A phenylalanine on the N-terminal loop of the target, an N-acetyltransferase, offered an aromatic surface at one end of the binding site. The rest of the site mixed helices, strands and loops, with both hydrophobic and charged side chains. The binder was a nanobody of 124 residues.

Target sequence: MSEFPTLIGQRIKLRPLELSDASLLVEAAADGELWNLPFTVVPSAQTVNDYIQHALNGRQAGTILPFVTVDIESGEVIGCTRFWKIDMKNRKLEIGSTWLAARWQRTWANTEAKFLMLQYAFETLDCVRVQFTTDVINEKSRRAILRLGAKQEGIVRHERIMLDGRKRDSVRFSIIDDEWPEIRATLAALLAGRR

Starting nanobody: QVKLEESGGGSVQTGGSLRLTCAASGRTSRVRTMGWFRQAPGKEREFVSGINLLWGSTGYADSVKGRFTISRDNAKNTVDLQMNSLKPEDTAIYYCAASFSLAPGFTLEDVDYWGQGTQVTVSS

A model of the two together, with the target as the first chain:
């Protein structure tokens, strides 16, 4: 059996999610008790097996490519991210379900992860569109997406219902293939300058 | 824009083996998966096996698991189906299929290009 892709950066890598990652994900999420966050589904000890199995089912169906984020120097699993809503007939996908252990949230790890994923989507998968969706009240996520050079496309009203029953409005952003060369250069320079 | 040509079909006795090859030509750069469907007389075309050309992940119909093996050669743009332990119910026209889908178990609706088909006959 051949393997799914691993995206290797200078400081972090994104490798395929596996069932055996369950305890490592719970450890990473415990840094900040991220399962308590109102915006993001992050696994806890009670939910992690279903979380992983759902992602792997999507991988089997060709609609999800789930990754764990690993610090290369230490070998530590520090979070998750994924390609999803994969539509190769229309050469588009979404980057989402991203979380990092709290101590890693104020580092270059997120920017490098996005760089690797955007590069793979545009240069290997030959996508014309990569989109991002986040809660309209999640200001941190919105600012992070804009810093990548993504453009806001609008508000998707009542895009989903949260576990507490809140009808979530989401903001949709995108990067298109025409924009990627300039965005790639900007992100590469940012990563080389380390801030 | 993509042409698929099957070869390797024929007749064998129960328990025998055949190897099918599908060669892809034309504008193949967007093809992500290739595989095989089959159609027995009086039946609908059904999925047999598929392989993702980027990573090599595979899918098999339950009826062929353990007996059939799919493989690829990206340099030649070919996909092979090794069919072992053949049974009379494997008798069908086998069609090569190509898809933009990443899923190695792609559906009929996901198929973007079809081959002409090759007959496989398994005698008692």
């Amino acid at each position: 059996m051949s393997e799914f892709p691993t995206l290797i950066g200078q400081r972090i890598k994104l490798r395929p999610l596996e069932l055996s990652d369950a305890s490592l994900l719970v450890e990473a999420a415990a840094d900040g008790e991220l399962w308590n966050l109102p915006f993001t589904v992050v696994p806890s000890a009670q939910t992690v097996n279903d979380y992983i199995q759902h992602a792997l089912n999507g991988r089997q169906a060709g609609t999800i490519l789930p990754f764990v984020t690993v610090d290369i120097e230490s070998g530590e699993v520090i979070g998750c991210t994924r390609f999803w809503k994969i539509d190769m007939k229309n050469r588009k996908l979404e980057i989402g379900s991203t979380w990092l252990a709290a101590r890693w949230q104020r580092t270059w790890a997120n920017t490098e992860a996005k760089f690797l994923m955007l590069q793979y989507a545009f240069e290997t998968l030959d996508c014309v569109r990569v989109q991002f969706t986040t809660d309209v009240i999640n200001e941190k996520s919105r600012r992070a997406i804009l810093r990548l050079g993504a453009k806001q496309e609008g508000i998707v009203r009542h895009e989903r219902i949260m576990l507490d029953g809140r009808k979530r409005d989401s903001v949709r952003f995108s990067i298109i293939d025409d924009e990627w060369p300039e965005i790639r250069a900007t992100l590469a320079a940012l990563l080389a300058g380390r801030r | 824009q993509v042409k698929l040509e099957e070869s390797g079909g024929g007749s064998v006795q129960t328990g025998g083996s055949l190897r099918l090859t599908c060669a892809a030509s034309g504008r193949t750069s967007r093809v992500r998966t290739m595989g095989w469907f089959r159609q027995a007389p009086g039946k609908e075309r059904e999925f047999v096996s598929g392989i993702n050309l980027l990573w090599g992940s595979t899918g098999y119909a339950d009826s062929v698991k353990g007996r059939f093996t799919i493989s690829r050669d990206n340099a030649k743009n070919t996909v092979d189906l090794q069919m072992n332990s053949l049974k009379p119910e494997d008798t069908a026209i086998y069609y090569c299929a190509a898809s933009f889908s990443l899923a190695p178990g792609f559906t009929l609706e996901d198929v973007d290009y079809w081959g002409q088909g090759t007959q496989v006959t398994v005698s008692s």

Residues are numbered sequentially along each chain, without an antibody numbering scheme. All structures and binding outcomes here were computed, and none has experimental support.

In the starting model, W55 of the binder's CDR2 lay against target F4, P5 and L65 and hydrogen-bonded to Y120, while binder S57 also rested on F4. In CDR3, F100 covered target M88 and K89, L102 met I86 and M88, A103 met A61, and D112 formed a salt bridge with K89. In CDR1, R30 and R32 hydrogen-bonded to the backbones of target K89 and L125 respectively, with R30 close to the like charge of target R91. Each design was made from the parent sequence, meaning the best one so far, and compared with it. All mutations were in the binder.

W55->T/E109->Y was, in short, predicted to be much worse. The design could not be placed reliably on the target, so its new contacts were unknown. Threonine is too small to span target F4, P5 and L65 as the indole had, whereas E109 in CDR3 had only grazed target K89. Losing the tryptophan seemed the likelier cause, although the two mutations were not separated.

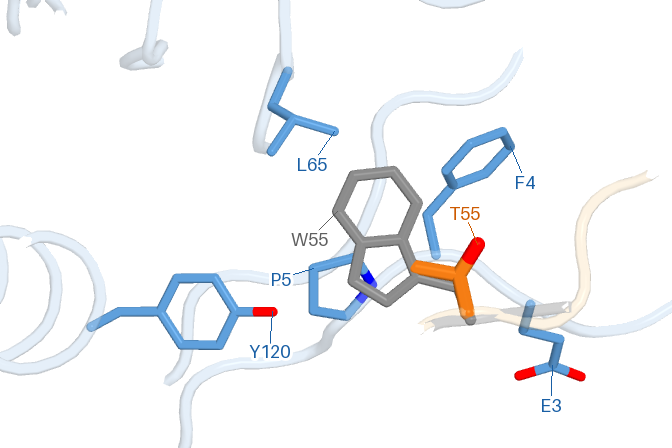
W55->T laid onto the parent's pose near target F4, P5, L65 and Y120, with the old side chain gray, the new one orange and target residues blue, as in all the close-ups. Only one of the repeated predictions is pictured each time, with dashes for its possible hydrogen bonds; the discussion ignores those that don't recur across predictions.

The L54->I/F100->E design was predicted to engage the target less strongly than the parent sequence. Position 54 in CDR2 stayed peripheral with either side chain. In CDR3, glutamate only brushed target M88 and K89, where phenylalanine had lain against both, and it made no salt bridge with the lysine. Binder L102 also lost target I86, and CDR2 lost some packing on F4 and P5. The thinner nonpolar contact may have outweighed gains elsewhere, which included a backbone hydrogen bond between binder T58 and target Q60 and a salt bridge from framework R72 to target E3.

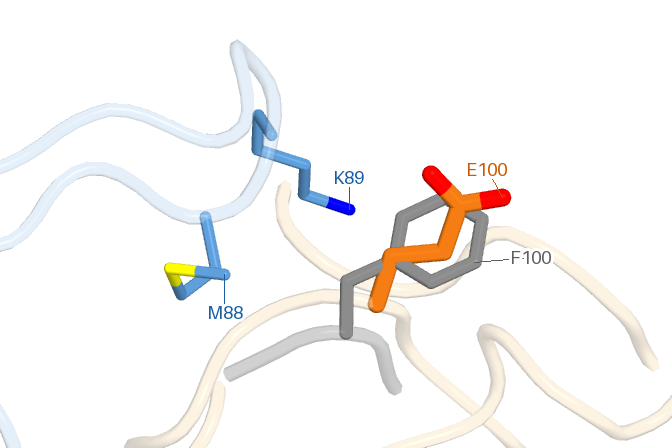
F100->E beside target M88 and K89.

With F100->A/L102->F, modelled binding was tighter, and this design became the parent sequence. Alanine kept contact with target K89, while the ring at 102 reached G62 and L125 as well as I86 and M88. Binder R30 gained a salt bridge with target D126. The T58 and R72 links to the target appeared here too, and some packing on target F4, P5 and A61 was lost. Moving bulk along CDR3 may have let the loop sit better, but neither mutation could be credited alone.

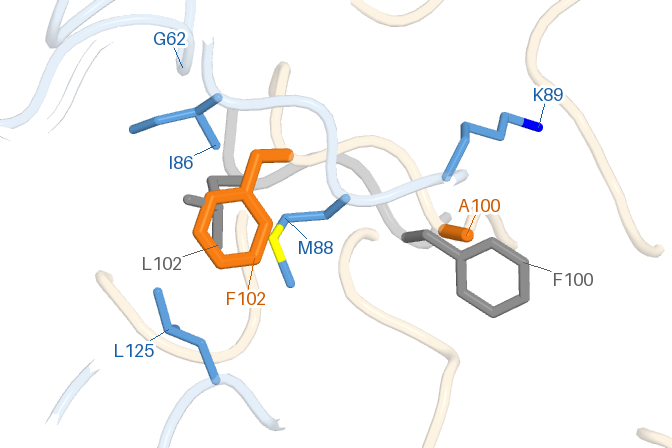
L102->F and F100->A with target G62, I86, M88, K89 and L125.

The prediction for W55->F/A103->G came out far worse, with no dependable placement of the binder. In the parent, W55 had contacted target F4 and L65, hydrogen-bonded to Y120 and made a backbone hydrogen bond with E3. A103 had hardly reached target A61. Phenylalanine is aromatic but smaller than tryptophan and has no ring NH to donate, which could explain the result. Extra CDR3 flexibility from the glycine was also a possibility.

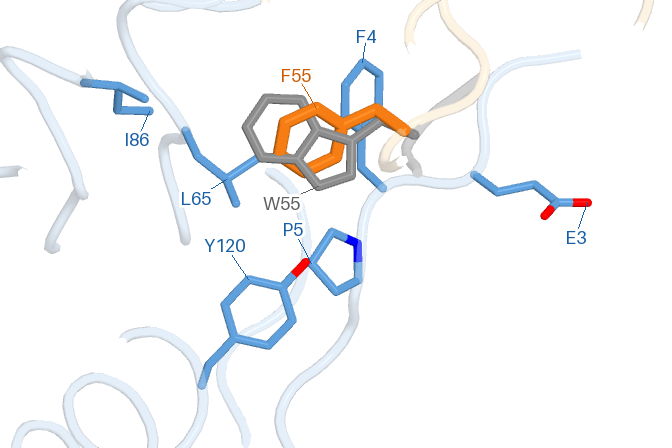
W55->F laid onto the parent's pose among target E3, F4, P5, L65 and Y120.

The A103->M design was expected to engage the target much less strongly than its parent. Both residues made only glancing contact with target A61, so the contacts did not explain the drop. A long side chain may have been hard to accommodate in this part of CDR3.

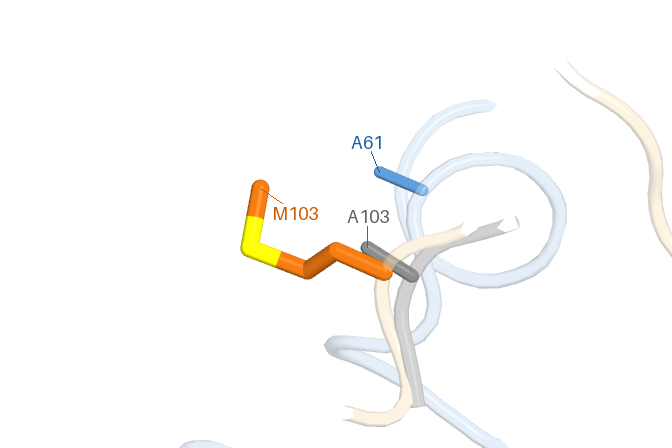
A103->M next to target A61.

As for W55->L/S99->W, predicted binding was far looser, and the model settled on no trustworthy arrangement. Leucine kept hydrophobic character at 55 but gave up the flat ring and its hydrogen bond to target Y120. The new tryptophan added considerable bulk to CDR3, where serine had just skimmed target K89. Three different replacements of W55 had now given the same result. That suggested a need for the indole, though each came with a second mutation.

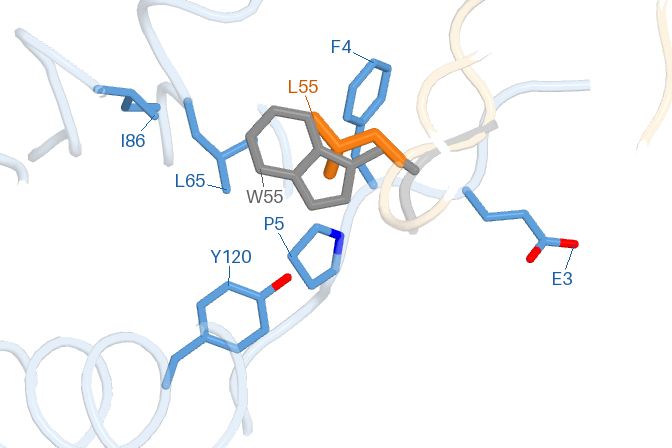
W55->L laid onto the parent's pose near target F4, P5, L65 and Y120.

In a word, the computed result for R32->L was worse. Leucine preserved this CDR1 position's contact with target M88 but could not make the arginine's hydrogen bond to the L125 backbone. Nearby, binder R30 traded its salt bridge with target D126 for a hydrogen bond to the M88 backbone. This edge of the site, where a target helix ends, appeared to suit a long hydrogen-bond donor better than a purely nonpolar group.

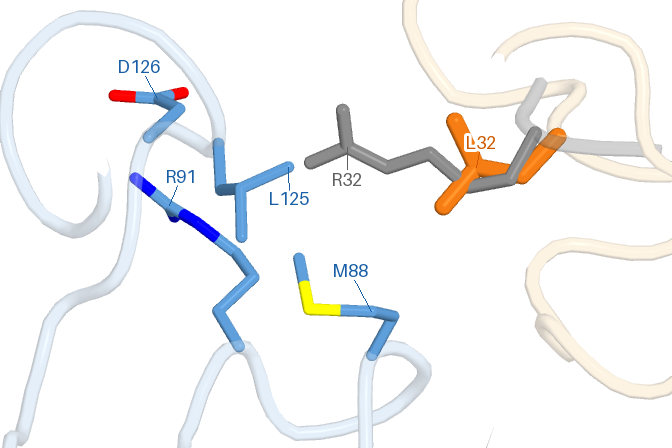
R32->L with target M88, R91, L125 and D126.

The G56->S design engaged the target less strongly than the parent sequence in the prediction. Glycine had lain loosely by target M1 and S2, whereas serine both touched and hydrogen-bonded to E3. The added contact did not account for a loss. Glycine permits backbone angles that other residues find costly, and the CDR2 turn beside W55 may have relied on that freedom.

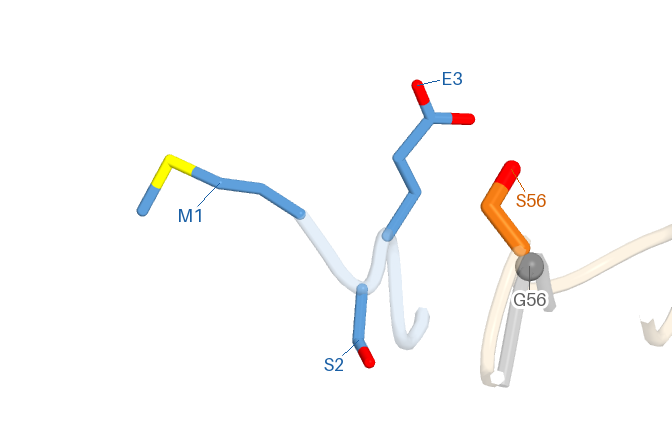
G56->S beside target M1, S2 and E3.

For T58->L/S101->W, the model indicated much looser binding. In CDR2, position 58 lost its backbone hydrogen bond with target Q60, and the leucine was left only faintly in touch with M1 and Q60. The salt bridge from binder R72 to target E3 also disappeared. Tryptophan at 101 made fuller contact with target K89 than serine had. One or both of the larger side chains may have shifted the binder enough to break those polar links.

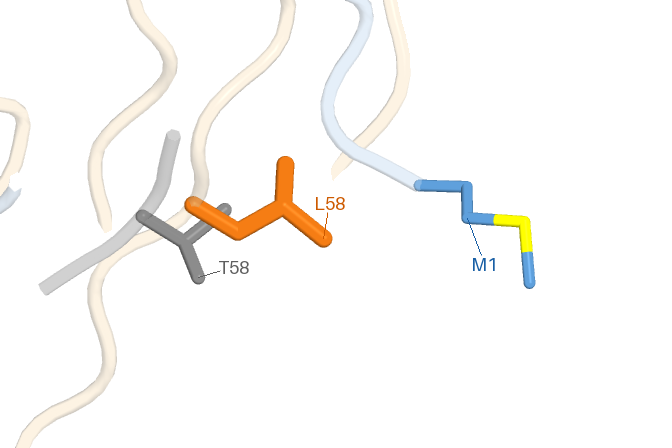
T58->L near target M1.

The verdict on S57->N was better predicted binding, and the mutation was carried into the parent sequence. Serine had been only marginally in contact with target S2 and F4. Asparagine lay against F4 and hydrogen-bonded to the backbones of target R59 and Q60. Its short amide seemed well sized to bridge the N-terminal loop and the end of that helix, where backbone carbonyls tend to be free to accept a hydrogen bond.

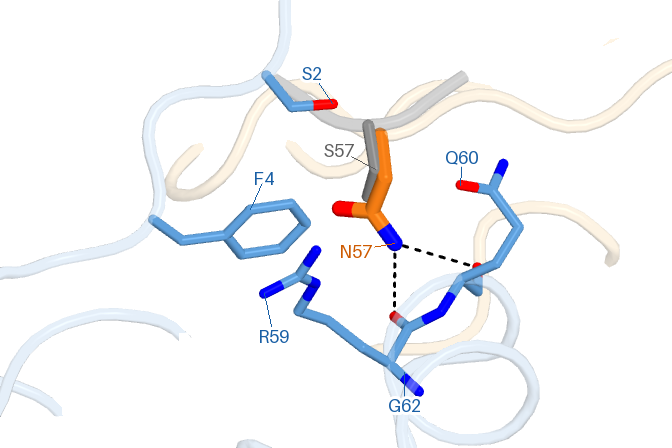
S57->N with target F4, R59, Q60 and G62.

The N57->Q design was modelled as engaging the target less strongly than the new parent. Glutamine still met target F4 and both touched and hydrogen-bonded to Q60, and binder W55 regained P5. However, the asparagine's bonds to the target backbone were gone, as was the link between binder T58 and target Q60. One extra methylene apparently carried the amide too far for the previous arrangement.

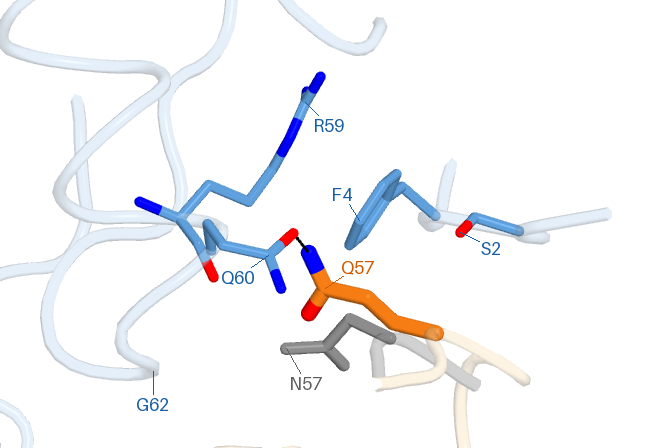
N57->Q with target F4, R59, Q60 and G62.

With G56->L/N57->Y, the binder was predicted to hold the target more loosely. Leucine leaned on target E3, and tyrosine lay against F4 and Q60 while keeping a hydrogen bond to the R59 backbone. The bond to the Q60 backbone was lost, along with the salt bridge from binder R72 to E3. A nonpolar group beside that glutamate may have disturbed the pairing. The result also fitted a preference for glycine at 56, though the tyrosine could have contributed.

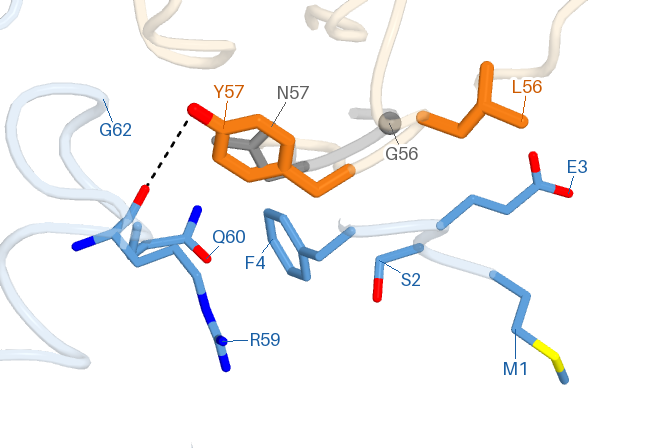
N57->Y and G56->L near target E3, F4, R59 and Q60.

A100->G/S101->P was, in sum, far worse by prediction, and no reliable complex emerged. Both original CDR3 residues had rested against target K89. Glycine removes a methyl group and loosens the backbone, while proline restricts the backbone and removes its NH. Together they may have reshaped the stretch of loop facing that lysine.

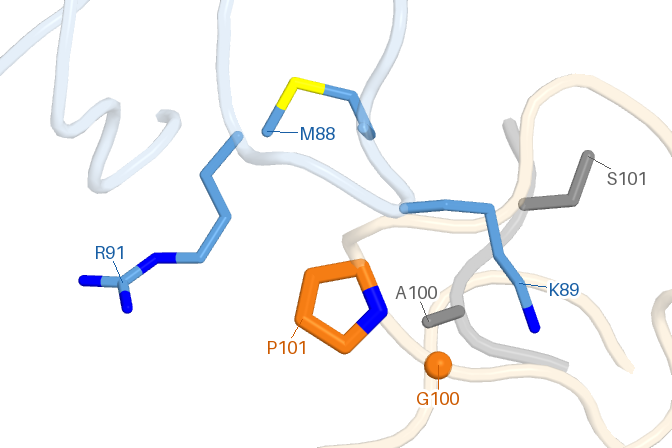
S101->P and A100->G laid onto the parent's pose near target M88, K89 and R91.

The F102->L/A103->G design was predicted to engage the target more strongly, and it replaced the parent sequence. Leucine, the starting residue at 102, contacted target G62, I86 and M88. It gave up L125, which binder R32 now lay against. Glycine sat lightly along target Q60, A61 and G62, while binder P104 gained contact with Q60 and W55 with P5. N57 lost its hydrogen bonds to the target backbone, so those were evidently dispensable in this arrangement.

Removing the side chain at 103 may have let CDR3 settle closer to the helix, consistent with the poor showing of methionine there, but the two mutations were not isolated. Glycine's presence in an improved design also made W55->F the likelier cause of the earlier drop with W55->F/A103->G.

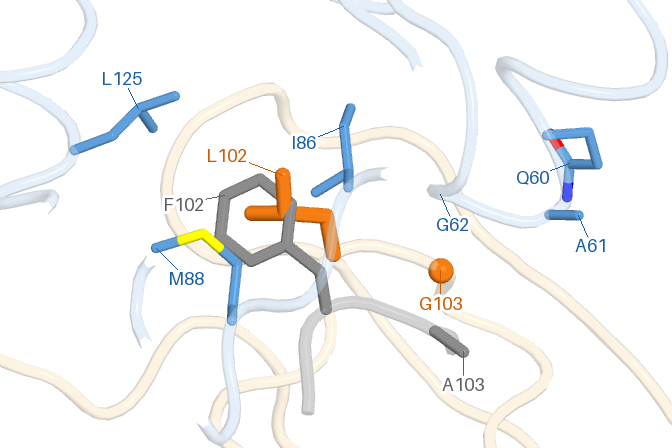
F102->L and A103->G with target Q60, A61, G62, I86, M88 and L125.

For N57->R, computed binding was much looser, and the binder could not be positioned with confidence. Asparagine had rested on target F4. Arginine is far longer and would bring a positive charge into the neighborhood of target R59, so crowding or repulsion was plausible, though there was no dependable structure in which to check.

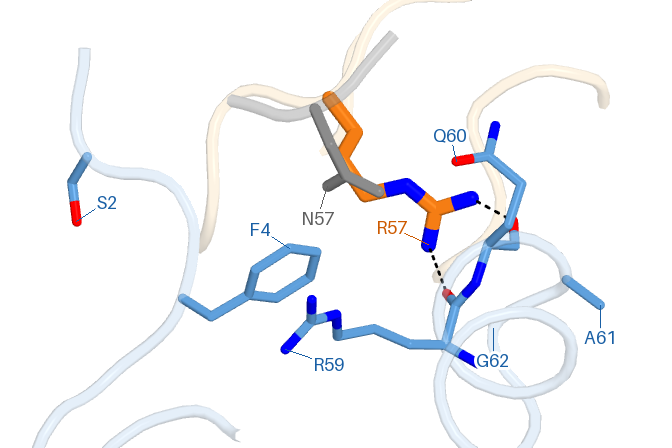
N57->R laid onto the parent's pose near target F4, R59 and Q60.

N57->S/P104->M came out, in a word, worse in the model. Serine contacted target E3 and F4 and hydrogen-bonded to the E3 backbone. Methionine in CDR3 reached F4 and Q60 and made a backbone hydrogen bond with Q60. In exchange, the hydrogen bond from the W55 backbone to target E3, the T58 link to target Q60 and the R72 salt bridge were all lost. The new contacts seemed to have displaced a more useful set.

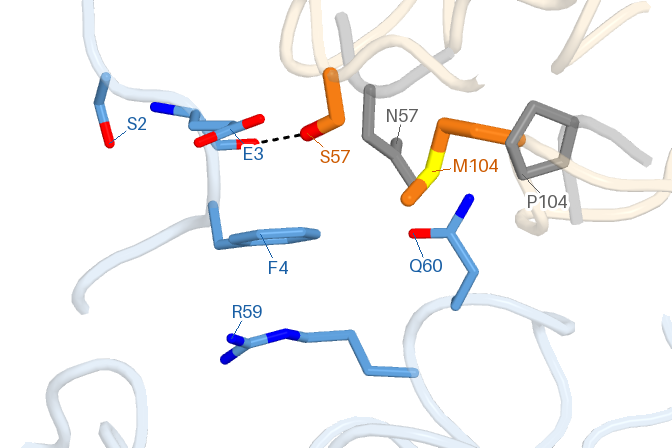
N57->S and P104->M with target E3, F4, R59 and Q60.

The P104->A design was expected to engage the target less strongly than the parent sequence. Alanine made a backbone hydrogen bond with target Q60 but lost the proline ring's packing against it. Methionine had gained the same kind of bond, also in a poorer design, so proline's shape and rigidity were probably worth more than a free backbone NH.

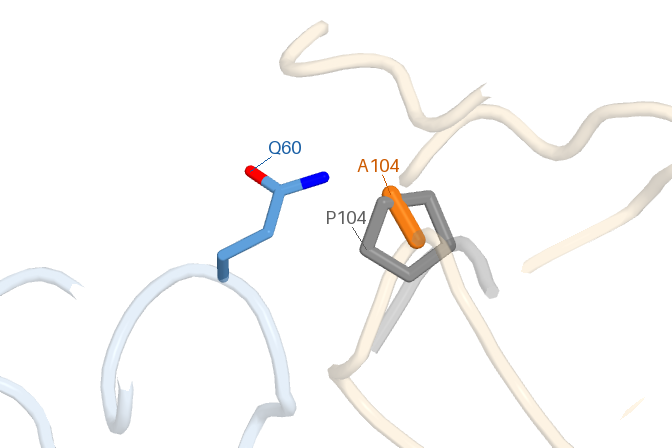
P104->A beside target Q60.

As for G59->D, predicted binding was about the same, and the parent sequence was kept. This CDR2 position remained at the fringe of target Q60 with either residue, although binder N57 gained a hydrogen bond to Q60. The aspartate probably had enough solvent around it to matter little.

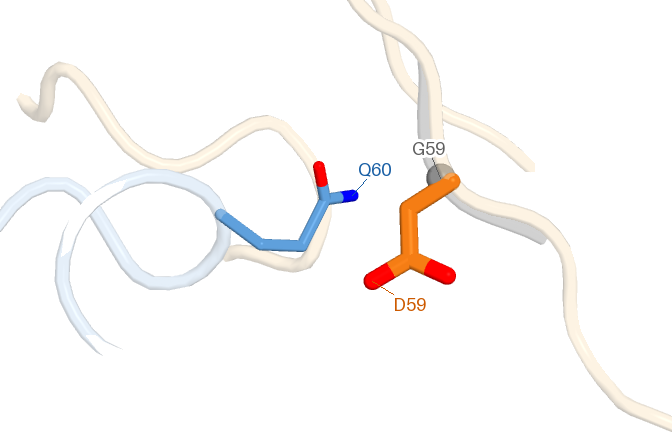
G59->D near target Q60.

The best design overall carried S57->N/F100->A/A103->G relative to the start, with position 102 back to leucine. It was predicted to bind far better than the starting nanobody, and its interface was modelled with confidence.

Final nanobody: QVKLEESGGGSVQTGGSLRLTCAASGRTSRVRTMGWFRQAPGKEREFVSGINLLWGNTGYADSVKGRFTISRDNAKNTVDLQMNSLKPEDTAIYYCAASASLGPGFTLEDVDYWGQGTQVTVSS

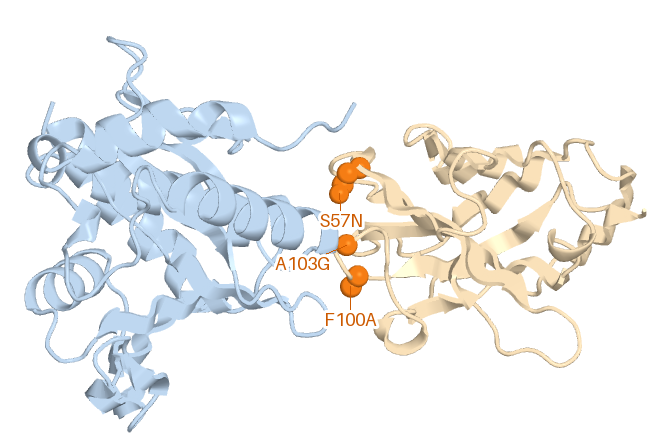
The whole final complex, with the target pale blue, the binder pale orange and side chains that differ from the start as orange spheres.

The predictions favored an interface anchored by tryptophan at binder position 55, covering target F4, P5 and L65 and hydrogen-bonding to Y120. Around it, they favored glycine at 56, a compact asparagine at 57 against F4, and threonine at 58 with its backbone bonded to Q60. In CDR3, the preferred combination was alanine at 100 against target M88, leucine at 102 on G62, I86 and M88, glycine at 103 and proline at 104 against Q60.

At the rim, the favored model had binder R32 hydrogen-bonding to the backbones of target T124 and L125. Salt bridges joined binder R30, R72 and D112 to target D126, E3 and K89 respectively, although those three binder positions were never varied. The predictions argued against replacing W55, adding a side chain at 56, lengthening 57 or 103, putting leucine at 32, and introducing the glycine–proline pair at 100 and 101. They also gave little reward for new hydrogen bonds that came at the cost of existing contacts or, apparently, of loop shape.